# Antibody swaps against an ASCH domain-containing protein

The target is an ASCH domain-containing protein from Rhodobacterales: MATLHLPLKGVYFDQIKSGEKVEEYRLATPFWVKRIEGREYDGIELAKGYPPKGDTSRRITRQWRGYRKTTITHPHFGPDPVEVYAIRVNP

The starting antibody Fv, numbered sequentially along each chain, is: VH: QVQLVQSGSELKKPGASVKVSCKASGYTFTDYFLHWVRQAPGQGLEWMGWINTNTGKPTYADDFKGRFVFSLDTSVSTAYLQISSLKAEDTAVYYCARPSRLNRELVYWGQGTLVTVSS VL: DIVMTQSPLSLPVTPGEPASISCKSSQSLYNEYFEVQNLAWYLQKPGQSPQLLIYWASTRASGVPDRFSGSGSGTDFTLKISRVEAEDVGVYYCKQSYGLWAFGQGTKLEIK

Computed backbone of the complex, before any changes:
């Protein structure tokens, strides 16, 4: 099994690191369908943006706990609800 | 089985009003916004706006703020477009459409309602 | 307001030949959080309601043949038909969903 790699904006990375944020969202694009739908992983590597190789200060790991499909509204997407993968990133 | 069935064509005189209906079936009406799109004869598509079917709150494109009013009757899963003080340039086909949850794009369309405004 | 500009507005094509339609927006349609382009393509065949062809700039909608492809990012987008067929006749619209929605003017594809 492999590691799922999730690059994130800094505020969401920090919320996951603190435990405040328990799920990370992705649209069901072909890229994410291929990587998430029906998949299992050894773990998750979350990155604050796109850090250079070897920069451990902007990377954290989490156990793979699966995902759910759900509908959200999101500030970055306006009031129109959209289906997402909600990936569990904290207990 | 999602369907949007619109009311029939209308022939009106300038200054009158018209109310076009869009009856939804095959899904939970209040779970999806409902959009209105205009197409004047021989012209392109114009997005008029949407209505939040859960709250009843409309949002209009700038060119459609004023004489155009979106409304609902959720007891019969129906959206309405009302146009007041009709002008000749309001002659068009008016479509209702429902978005996809996947991508928010308009994947279900009504058959269109022709409104003709002539003296 | 985001202005959508299509070219050409009229596109006569010989069956079996490729076709290409350009769409430009007055500002970027890129959503930084979800990393998608808020650009779609619709086809309106004669006498029909519009149908979705492409969303997120390059993703084909269900049931759309693979001869249709979309590309582009930011402000510049292209729809391509690799081999035009008779049933492809109609008016093609790009549409942005980044702000208040707006269609392009349309490109009428017809068989010459």
């Amino acid at each position: 099994m492999a590691t799922l790699h999730l690059p994130l904006k800094g505020v969401y990375f920090d919320q996951i690191k603190s435990g405040e944020k328990v799920e990370e969202y992705r649209l069901a694009t072909p890229f994410w369908v291929k990587r998430i739908e029906g998949r299992e992983y050894d773990g998750i590597e979350l990155a604050k943006g796109y850090p250079p190789k070897g920069d451990t200060s902007r990377r954290i790991t989490r156990q793979w706990r699966g995902y759910r499909k759900t509908t959200i509204t999101h500030p970055h997407f306006g009031p129109d609800p959209v289906e997402v993968y909600a990936i569990r990133v904290n207990p | 089985q999602v369907q949007l069935v619109q009311s029939g064509s209308e022939l009106k005189k300038p200054g009158a009003s018209v109310k076009v209906s869009c009856k939804a079936s095959g899904y939970t009406f209040t779970d999806y916004f409902l959009h209105w799109v205009r197409q004047a004869p021989g012209q392109g598509l114009e997005w008029m706006g949407w209505i939040n079917t859960n709250t009843g709150k409309p949002t209009y494109a700038d060119d459609f703020k004023g004489r155009f009013v979106f409304s609902l009757d959720t007891s019969v899963s129906t959206a309405y477009l009302q146009i007041s003080s009709l002008k000749a340039e309001d002659t068009a086909v008016y479509y209702c459409a429902r978005p996809s949850r996947l991508n928010r794009e308009l994947v279900y369309w009504g058959q269109g309602t022709l409104v003709t405004v002539s003296s | 307001d985001i202005v959508m500009t299509q070219s050409p507005l009229s596109l006569p094509v010989t069956p079996g030949e490729p076709a290409s339609i350009s769409c430009k927006s007055s500002q970027s349609l890129y959503n930084e959080y979800f990393e998608v382009q808020n650009l779609a393509w619709y086809l309106q065949k004669p006498g029909q309601s519009p149908q979705l062809l492409i969303y997120w700039a390059s993703t084909r909608a269900s049931g759309v043949p693979d001869r249709f492809s979309g590309s582009g990012s930011g402000t510049d987008f292209t729809l391509k038909i690799s081999r035009v067929e008779a049933e492809d006749v109609g008016v093609y619209y790009c549409k942005q969903s980044y702000g208040l929605w707006a269609f392009g003017q349309g490109t009428k594809l017809e068989i010459k």

Every structure and outcome here is a computed prediction, with nothing measured in the lab.

## Step 1: light-chain Phe34

The swap is leucine in place of light-chain Phe34. Predicted affinity for the target: much worse. Phenylalanine rests against target Leu27, His74 and Phe77, whereas leucine yields no reliable pose. Both are hydrophobic, so the broad, flat ring probably matters. The starting design remains the parent sequence.

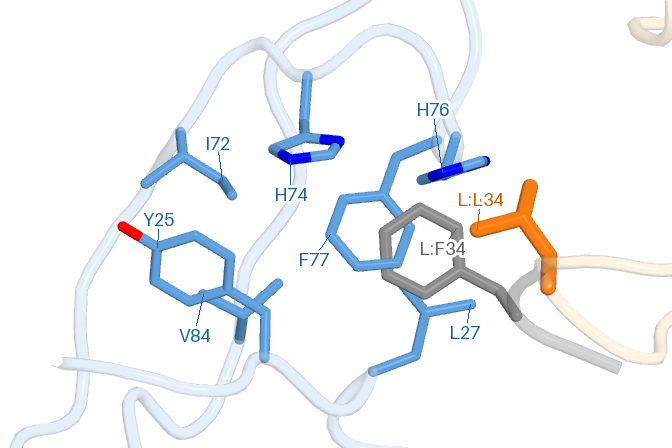
Leucine in place of light-chain Phe34 near target Leu27, His74 and Phe77, with the old side chain gray, the new orange and target residues blue. Each close-up shows one of several predicted models, with close polar atoms joined by dashes; the text counts only contacts that most of the models share.

## Step 2: light-chain Phe34 and Val36

With leucine in place of light-chain Phe34 and tyrosine in place of Val36, predicted affinity stands far below the parent sequence's. Both original residues touch target Leu27. A ring at 36 does not rescue the loss at 34, and the pose stays uncertain.

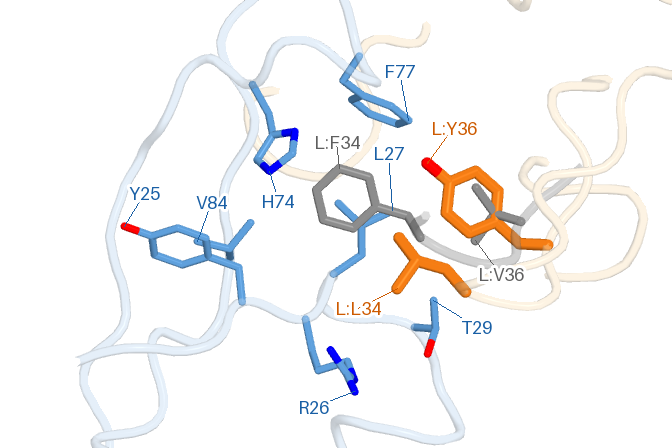
Light-chain Leu34 and Tyr36 overlaid on the parent pose, near target Leu27 and Phe77.

## Step 3: light-chain Asn38

As far as predicted binding goes, glutamine in place of light-chain Asn38 is beneficial. Asparagine only grazes target Phe77; glutamine, one methylene longer, settles against it. Heavy-chain Arg101 and Arg104 also gain hydrogen bonds to the backbone of target Pro81 and Asp80, respectively. This becomes the parent sequence.

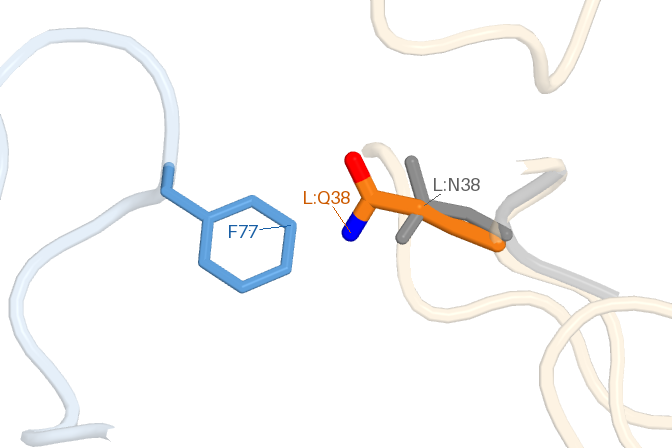
Glutamine in place of light-chain Asn38, beside target Phe77.

## Step 4: light-chain Asn31, Glu32, Trp56 and Tyr98

The light chain takes histidine in place of Asn31, aspartate in place of Glu32, phenylalanine in place of Trp56 and lysine in place of Tyr98. Predicted affinity: improved.

His31 keeps contact with target Phe77, packs against His74 and His76, and moves the backbone hydrogen bond from His76 to Pro75. Asp32 meets target Lys9 more fully, Phe56 trades target Ala28 for Phe77, and Lys98 brushes target His76. Light-chain Tyr33 gains a hydrogen bond to target Glu24, while heavy-chain Arg104 exchanges its backbone bond to target Asp80 for a salt bridge. Fuller packing around target Phe77 may help, but no swap can be credited alone. All four carry forward.

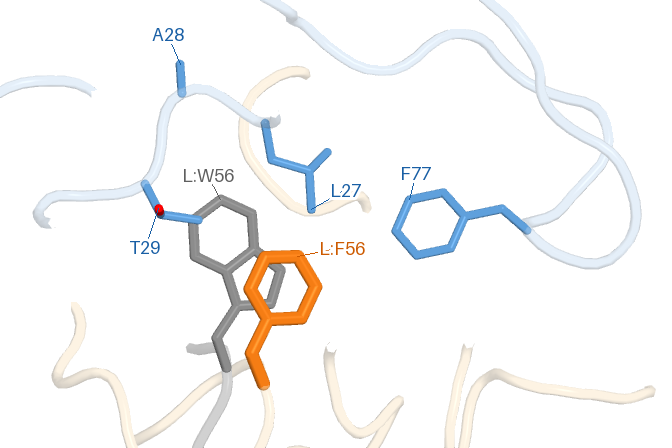
Phenylalanine in place of light-chain Trp56, with target Leu27, Ala28, Thr29 and Phe77.

## Step 5: heavy-chain Lys57 and light-chain Thr59

After glutamate in place of heavy-chain Lys57 and isoleucine in place of light-chain Thr59, computed affinity stands above the parent sequence's. Position 57 makes no steady contact either way. The larger, nonpolar Ile59 reaches target Thr29 as well as Pro30, a plausible but unisolated contribution. Both swaps are kept.

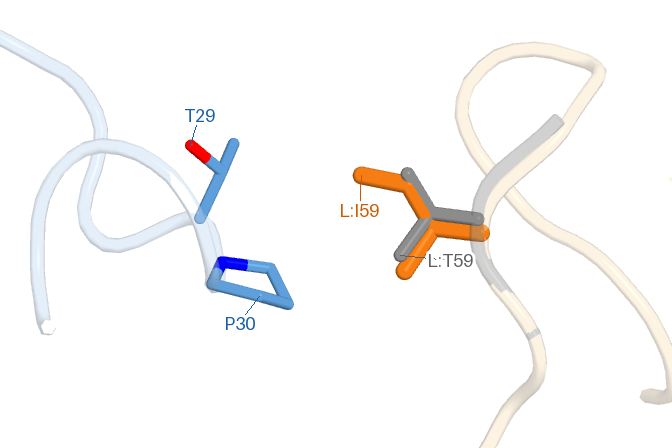
Isoleucine in place of light-chain Thr59, beside target Thr29 and Pro30.

## Step 6: heavy-chain Phe33 and light-chain Tyr33, Phe34 and Phe56

For predicted binding, alanine in place of heavy-chain Phe33, with light-chain asparagine in place of Tyr33, aspartate in place of Phe34 and arginine in place of Phe56, is severely detrimental. No credible pose emerges. Four rings vanish, including one against target Pro79, and the new charges probably suit target Leu27 and Phe77 poorly.

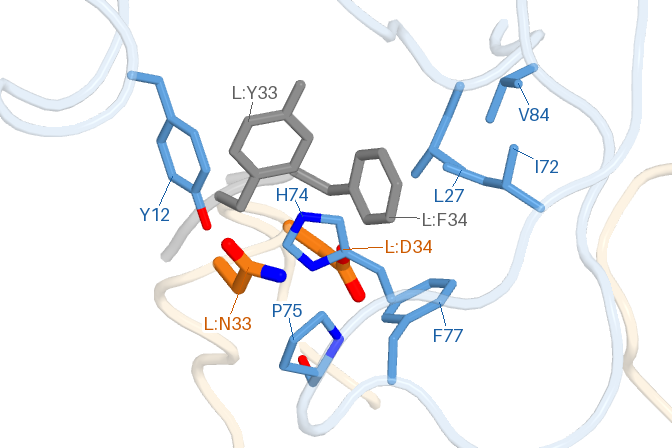
Light-chain Asn33 and Asp34 overlaid on the parent pose, near target Tyr12, Leu27 and His74.

## Step 7: heavy-chain Arg104 and light-chain Asp32, Val36 and Tyr55

This step puts lysine in place of heavy-chain Arg104 and, on the light chain, histidine in place of Asp32, isoleucine in place of Val36 and glutamine in place of Tyr55. Predicted affinity: sharply worse. Arg104 bonds to both target Asp80 and the Phe77 backbone, a pairing lysine may struggle to reproduce. With no dependable pose, the cause is unresolved.

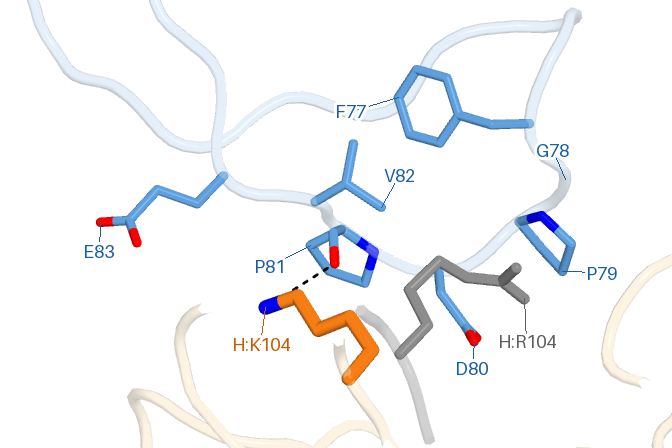
Lysine in place of heavy-chain Arg104, near target Phe77, Asp80 and Val82.

## Step 8: heavy-chain Arg101 and light-chain Phe34, Val36 and Lys98

With lysine in place of heavy-chain Arg101, plus light-chain tyrosine in place of Phe34, isoleucine in place of Val36 and serine in place of Lys98, modelled affinity falls far below the parent sequence's.

Lys101 keeps the backbone bond to target Glu83 and adds a salt bridge, but loses packing against Thr71, Pro81 and Val82. Tyr34 leaves target Val84 and gains Tyr25 and Arg26. Ile36 keeps valine's partners, Ser98 makes no steady contact, and light-chain His31 loses target His74. The lost packing may outweigh the new charge pair.

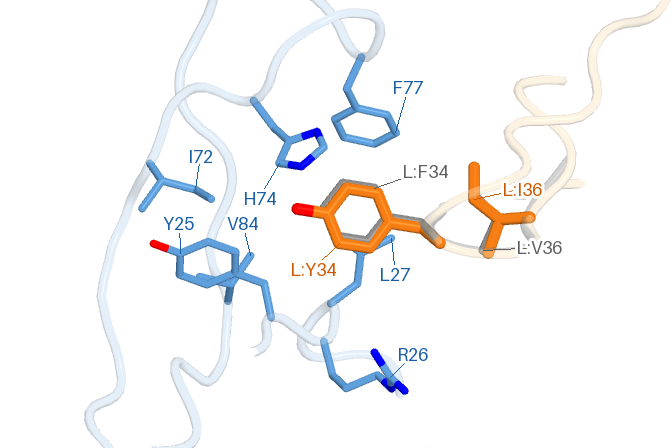
Light-chain Tyr34 and Ile36 in place of Phe34 and Val36, near target Tyr25, Leu27 and Phe77.

## Step 9: heavy-chain Phe33 and Arg104, light-chain Asp32 and Phe56

Heavy-chain tryptophan in place of Phe33 and proline in place of Arg104, with light-chain glycine in place of Asp32 and valine in place of Phe56, is predicted to be very detrimental. The pose is unresolved. Proline cannot supply arginine's bonds, and glycine offers target Lys9 no side chain, though any of the four could contribute.

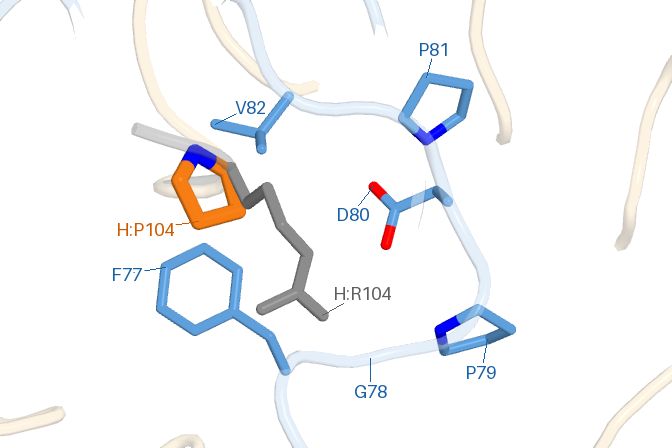
Proline in place of heavy-chain Arg104, overlaid on the parent pose near target Phe77 and Asp80.

## Step 10: light-chain Phe34

Leucine in place of light-chain Phe34 returns, now in the current parent sequence. Predicted affinity: much worse. The ring here also reaches target Val84, and without it there is again no trustworthy pose, despite the gains nearby.

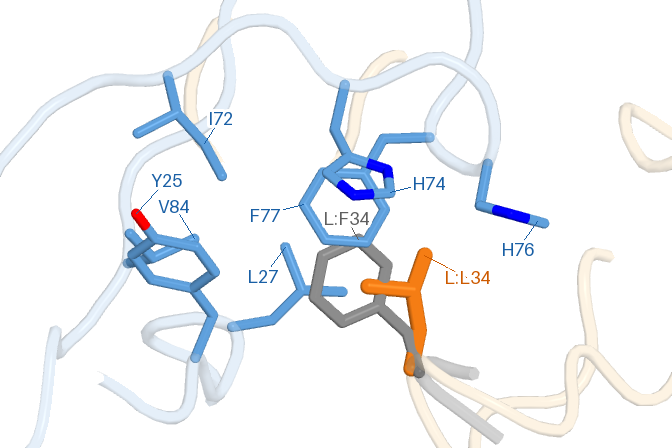
Leucine in place of light-chain Phe34, near target Leu27, Phe77 and Val84.

## Step 11: light-chain Asp32, Tyr33, Phe34 and Ile59

After light-chain glutamate in place of Asp32, glutamate in place of Tyr33, tyrosine in place of Phe34 and leucine in place of Ile59, expected affinity stands far below the parent sequence's. The complex cannot be placed reliably. One suspect is Glu33, which removes a ring from target Tyr12 and could repel target Glu24.

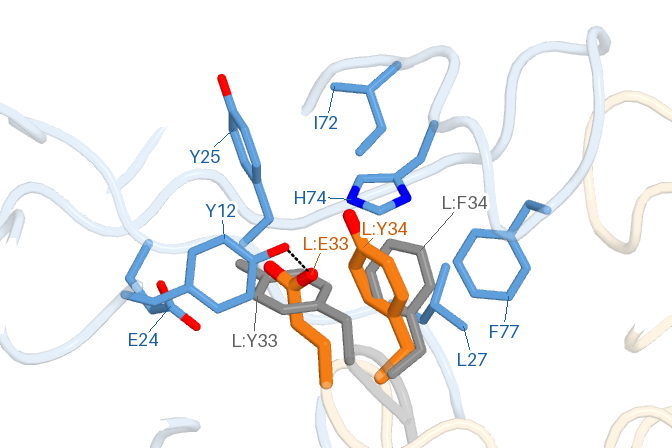
Light-chain Glu33 and Tyr34 in place of Tyr33 and Phe34, near target Tyr12, Glu24 and Leu27.

## Step 12: light-chain Phe34

As far as modelled binding goes, isoleucine in place of light-chain Phe34 is strongly detrimental. Like leucine, it gives no convincing pose, suggesting that a branched chain cannot span target Leu27, His74, Phe77 and Val84.

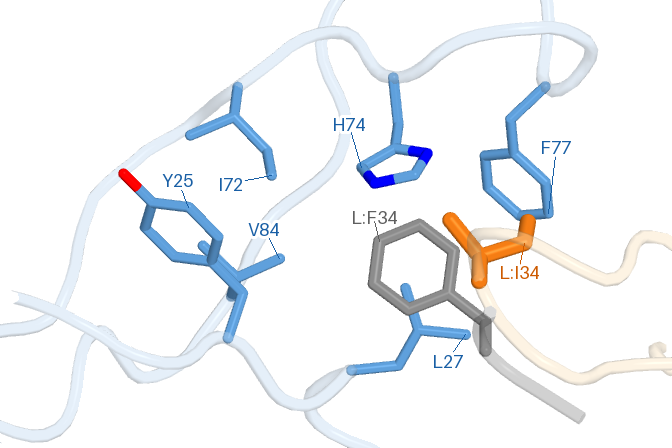
Isoleucine in place of light-chain Phe34, overlaid on the parent pose near target Leu27 and Phe77.

## Step 13: light-chain Tyr33

The swap is phenylalanine in place of light-chain Tyr33. Predicted affinity: worse. The ring still meets target Tyr12 and His74, but the hydrogen bonds to Glu24 and the Tyr25 backbone disappear, along with packing there. Light-chain Phe34 gains target Ile72 and Val82, and light-chain Glu35 trades target Tyr50 for Lys9. These shifts apparently cannot repay the missing hydroxyl.

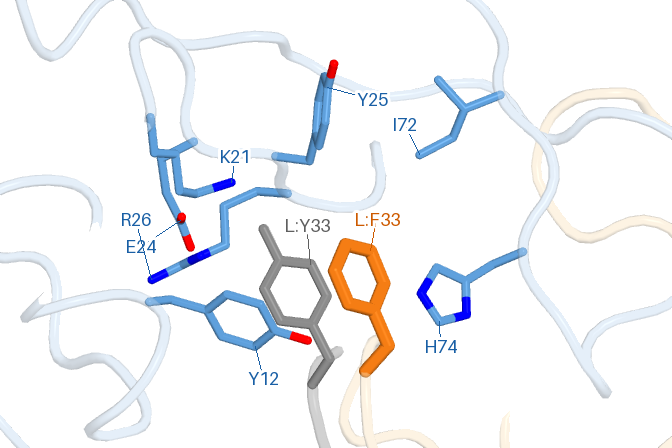
Phenylalanine in place of light-chain Tyr33, near target Tyr12, Glu24, Tyr25 and His74.

## Step 14: heavy-chain Phe33 and Leu102, light-chain Val36 and Ile59

With heavy-chain valine in place of Phe33 and isoleucine in place of Leu102, plus light-chain isoleucine in place of Val36 and phenylalanine in place of Ile59, predicted affinity sits far below the parent sequence's.

Val33 loses target Pro79, Ile102 only skims target Ala28, and Phe59 leaves target Thr29 and Pro30, while Ile36 holds its contacts. The pose shifts and heavy-chain Arg104 loses its salt bridge, so the damage looks distributed.

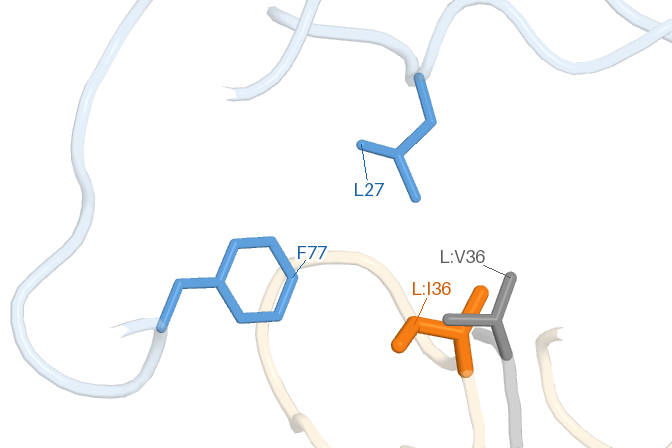
Isoleucine in place of light-chain Val36, beside target Leu27 and Phe77.

## Step 15: heavy-chain Phe33, Arg101 and Arg104, light-chain Tyr33

For computed binding, heavy-chain serine in place of Phe33, leucine in place of Arg101 and glycine in place of Arg104, with threonine in place of light-chain Tyr33, is highly detrimental. No firm pose appears, plausibly because much of the side-chain grip on target Pro79 through Glu83 goes along with the tyrosine's bonds.

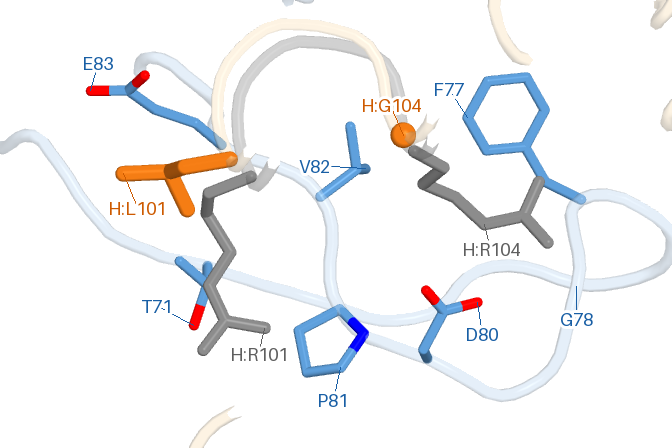
Heavy-chain Leu101 and Gly104 overlaid on the parent pose, near target Asp80, Val82 and Glu83.

## Step 16: light-chain Phe34

This step puts histidine in place of light-chain Phe34. Predicted affinity: far worse, with an uncertain pose. Histidine is aromatic but smaller and more polar, so this largely hydrophobic patch seems to need more than just a ring.

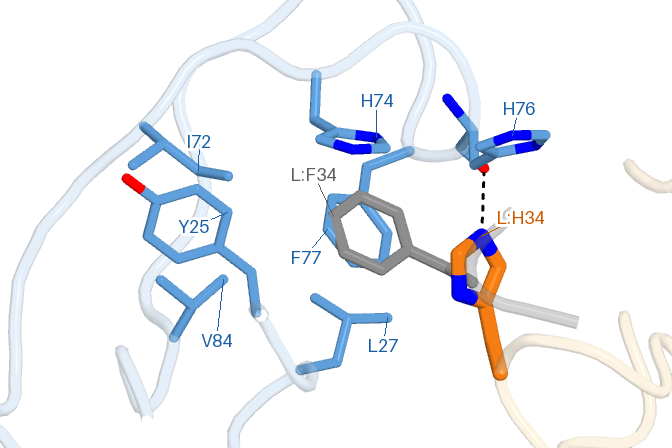
Histidine in place of light-chain Phe34, near target Leu27, His74, Phe77 and Val84.

## What the target wants

The best design comes from step 5 and carries the swaps of steps 3, 4 and 5. It has a confidently modelled interface and is predicted to bind far better than the start.

Its sequence is: VH: QVQLVQSGSELKKPGASVKVSCKASGYTFTDYFLHWVRQAPGQGLEWMGWINTNTGEPTYADDFKGRFVFSLDTSVSTAYLQISSLKAEDTAVYYCARPSRLNRELVYWGQGTLVTVSS VL: DIVMTQSPLSLPVTPGEPASISCKSSQSLYHDYFEVQQLAWYLQKPGQSPQLLIYFASIRASGVPDRFSGSGSGTDFTLKISRVEAEDVGVYYCKQSKGLWAFGQGTKLEIK

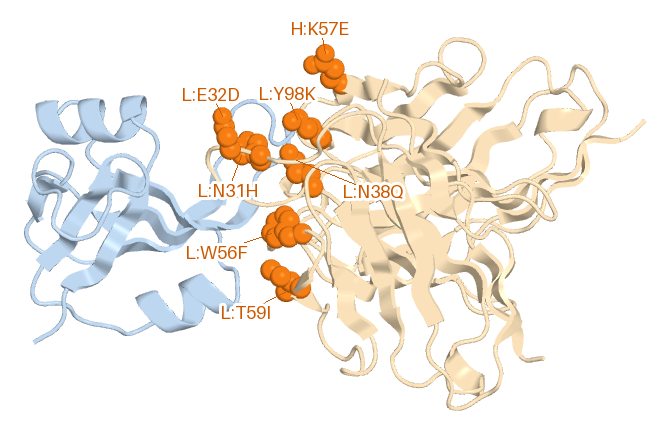
The final complex, with the target pale blue, the binder pale orange and side chains that differ from the start as orange spheres.

The predictions favor a large, nonpolar ring at light-chain 34, against target Leu27, His74, Phe77 and Val84, and tyrosine at light-chain 33, bonding to target Glu24 and Tyr25. Glutamine at light-chain 38 adds packing on target Phe77. Single swaps support all three.

Grouped swaps give weaker support for light-chain His31 and Phe56 around target Phe77, Asp32 beside target Lys9 and Ile59 against target Thr29 and Pro30. They also favor keeping heavy-chain Phe33, Arg101 and Arg104, whose ring and long, hydrogen-bonding side chains cover target Phe77 and Pro79 through Glu83.

The predictions argue against leucine, isoleucine or histidine at light-chain 34, against removing the hydroxyl of light-chain Tyr33, and against replacing several of these anchoring residues at once.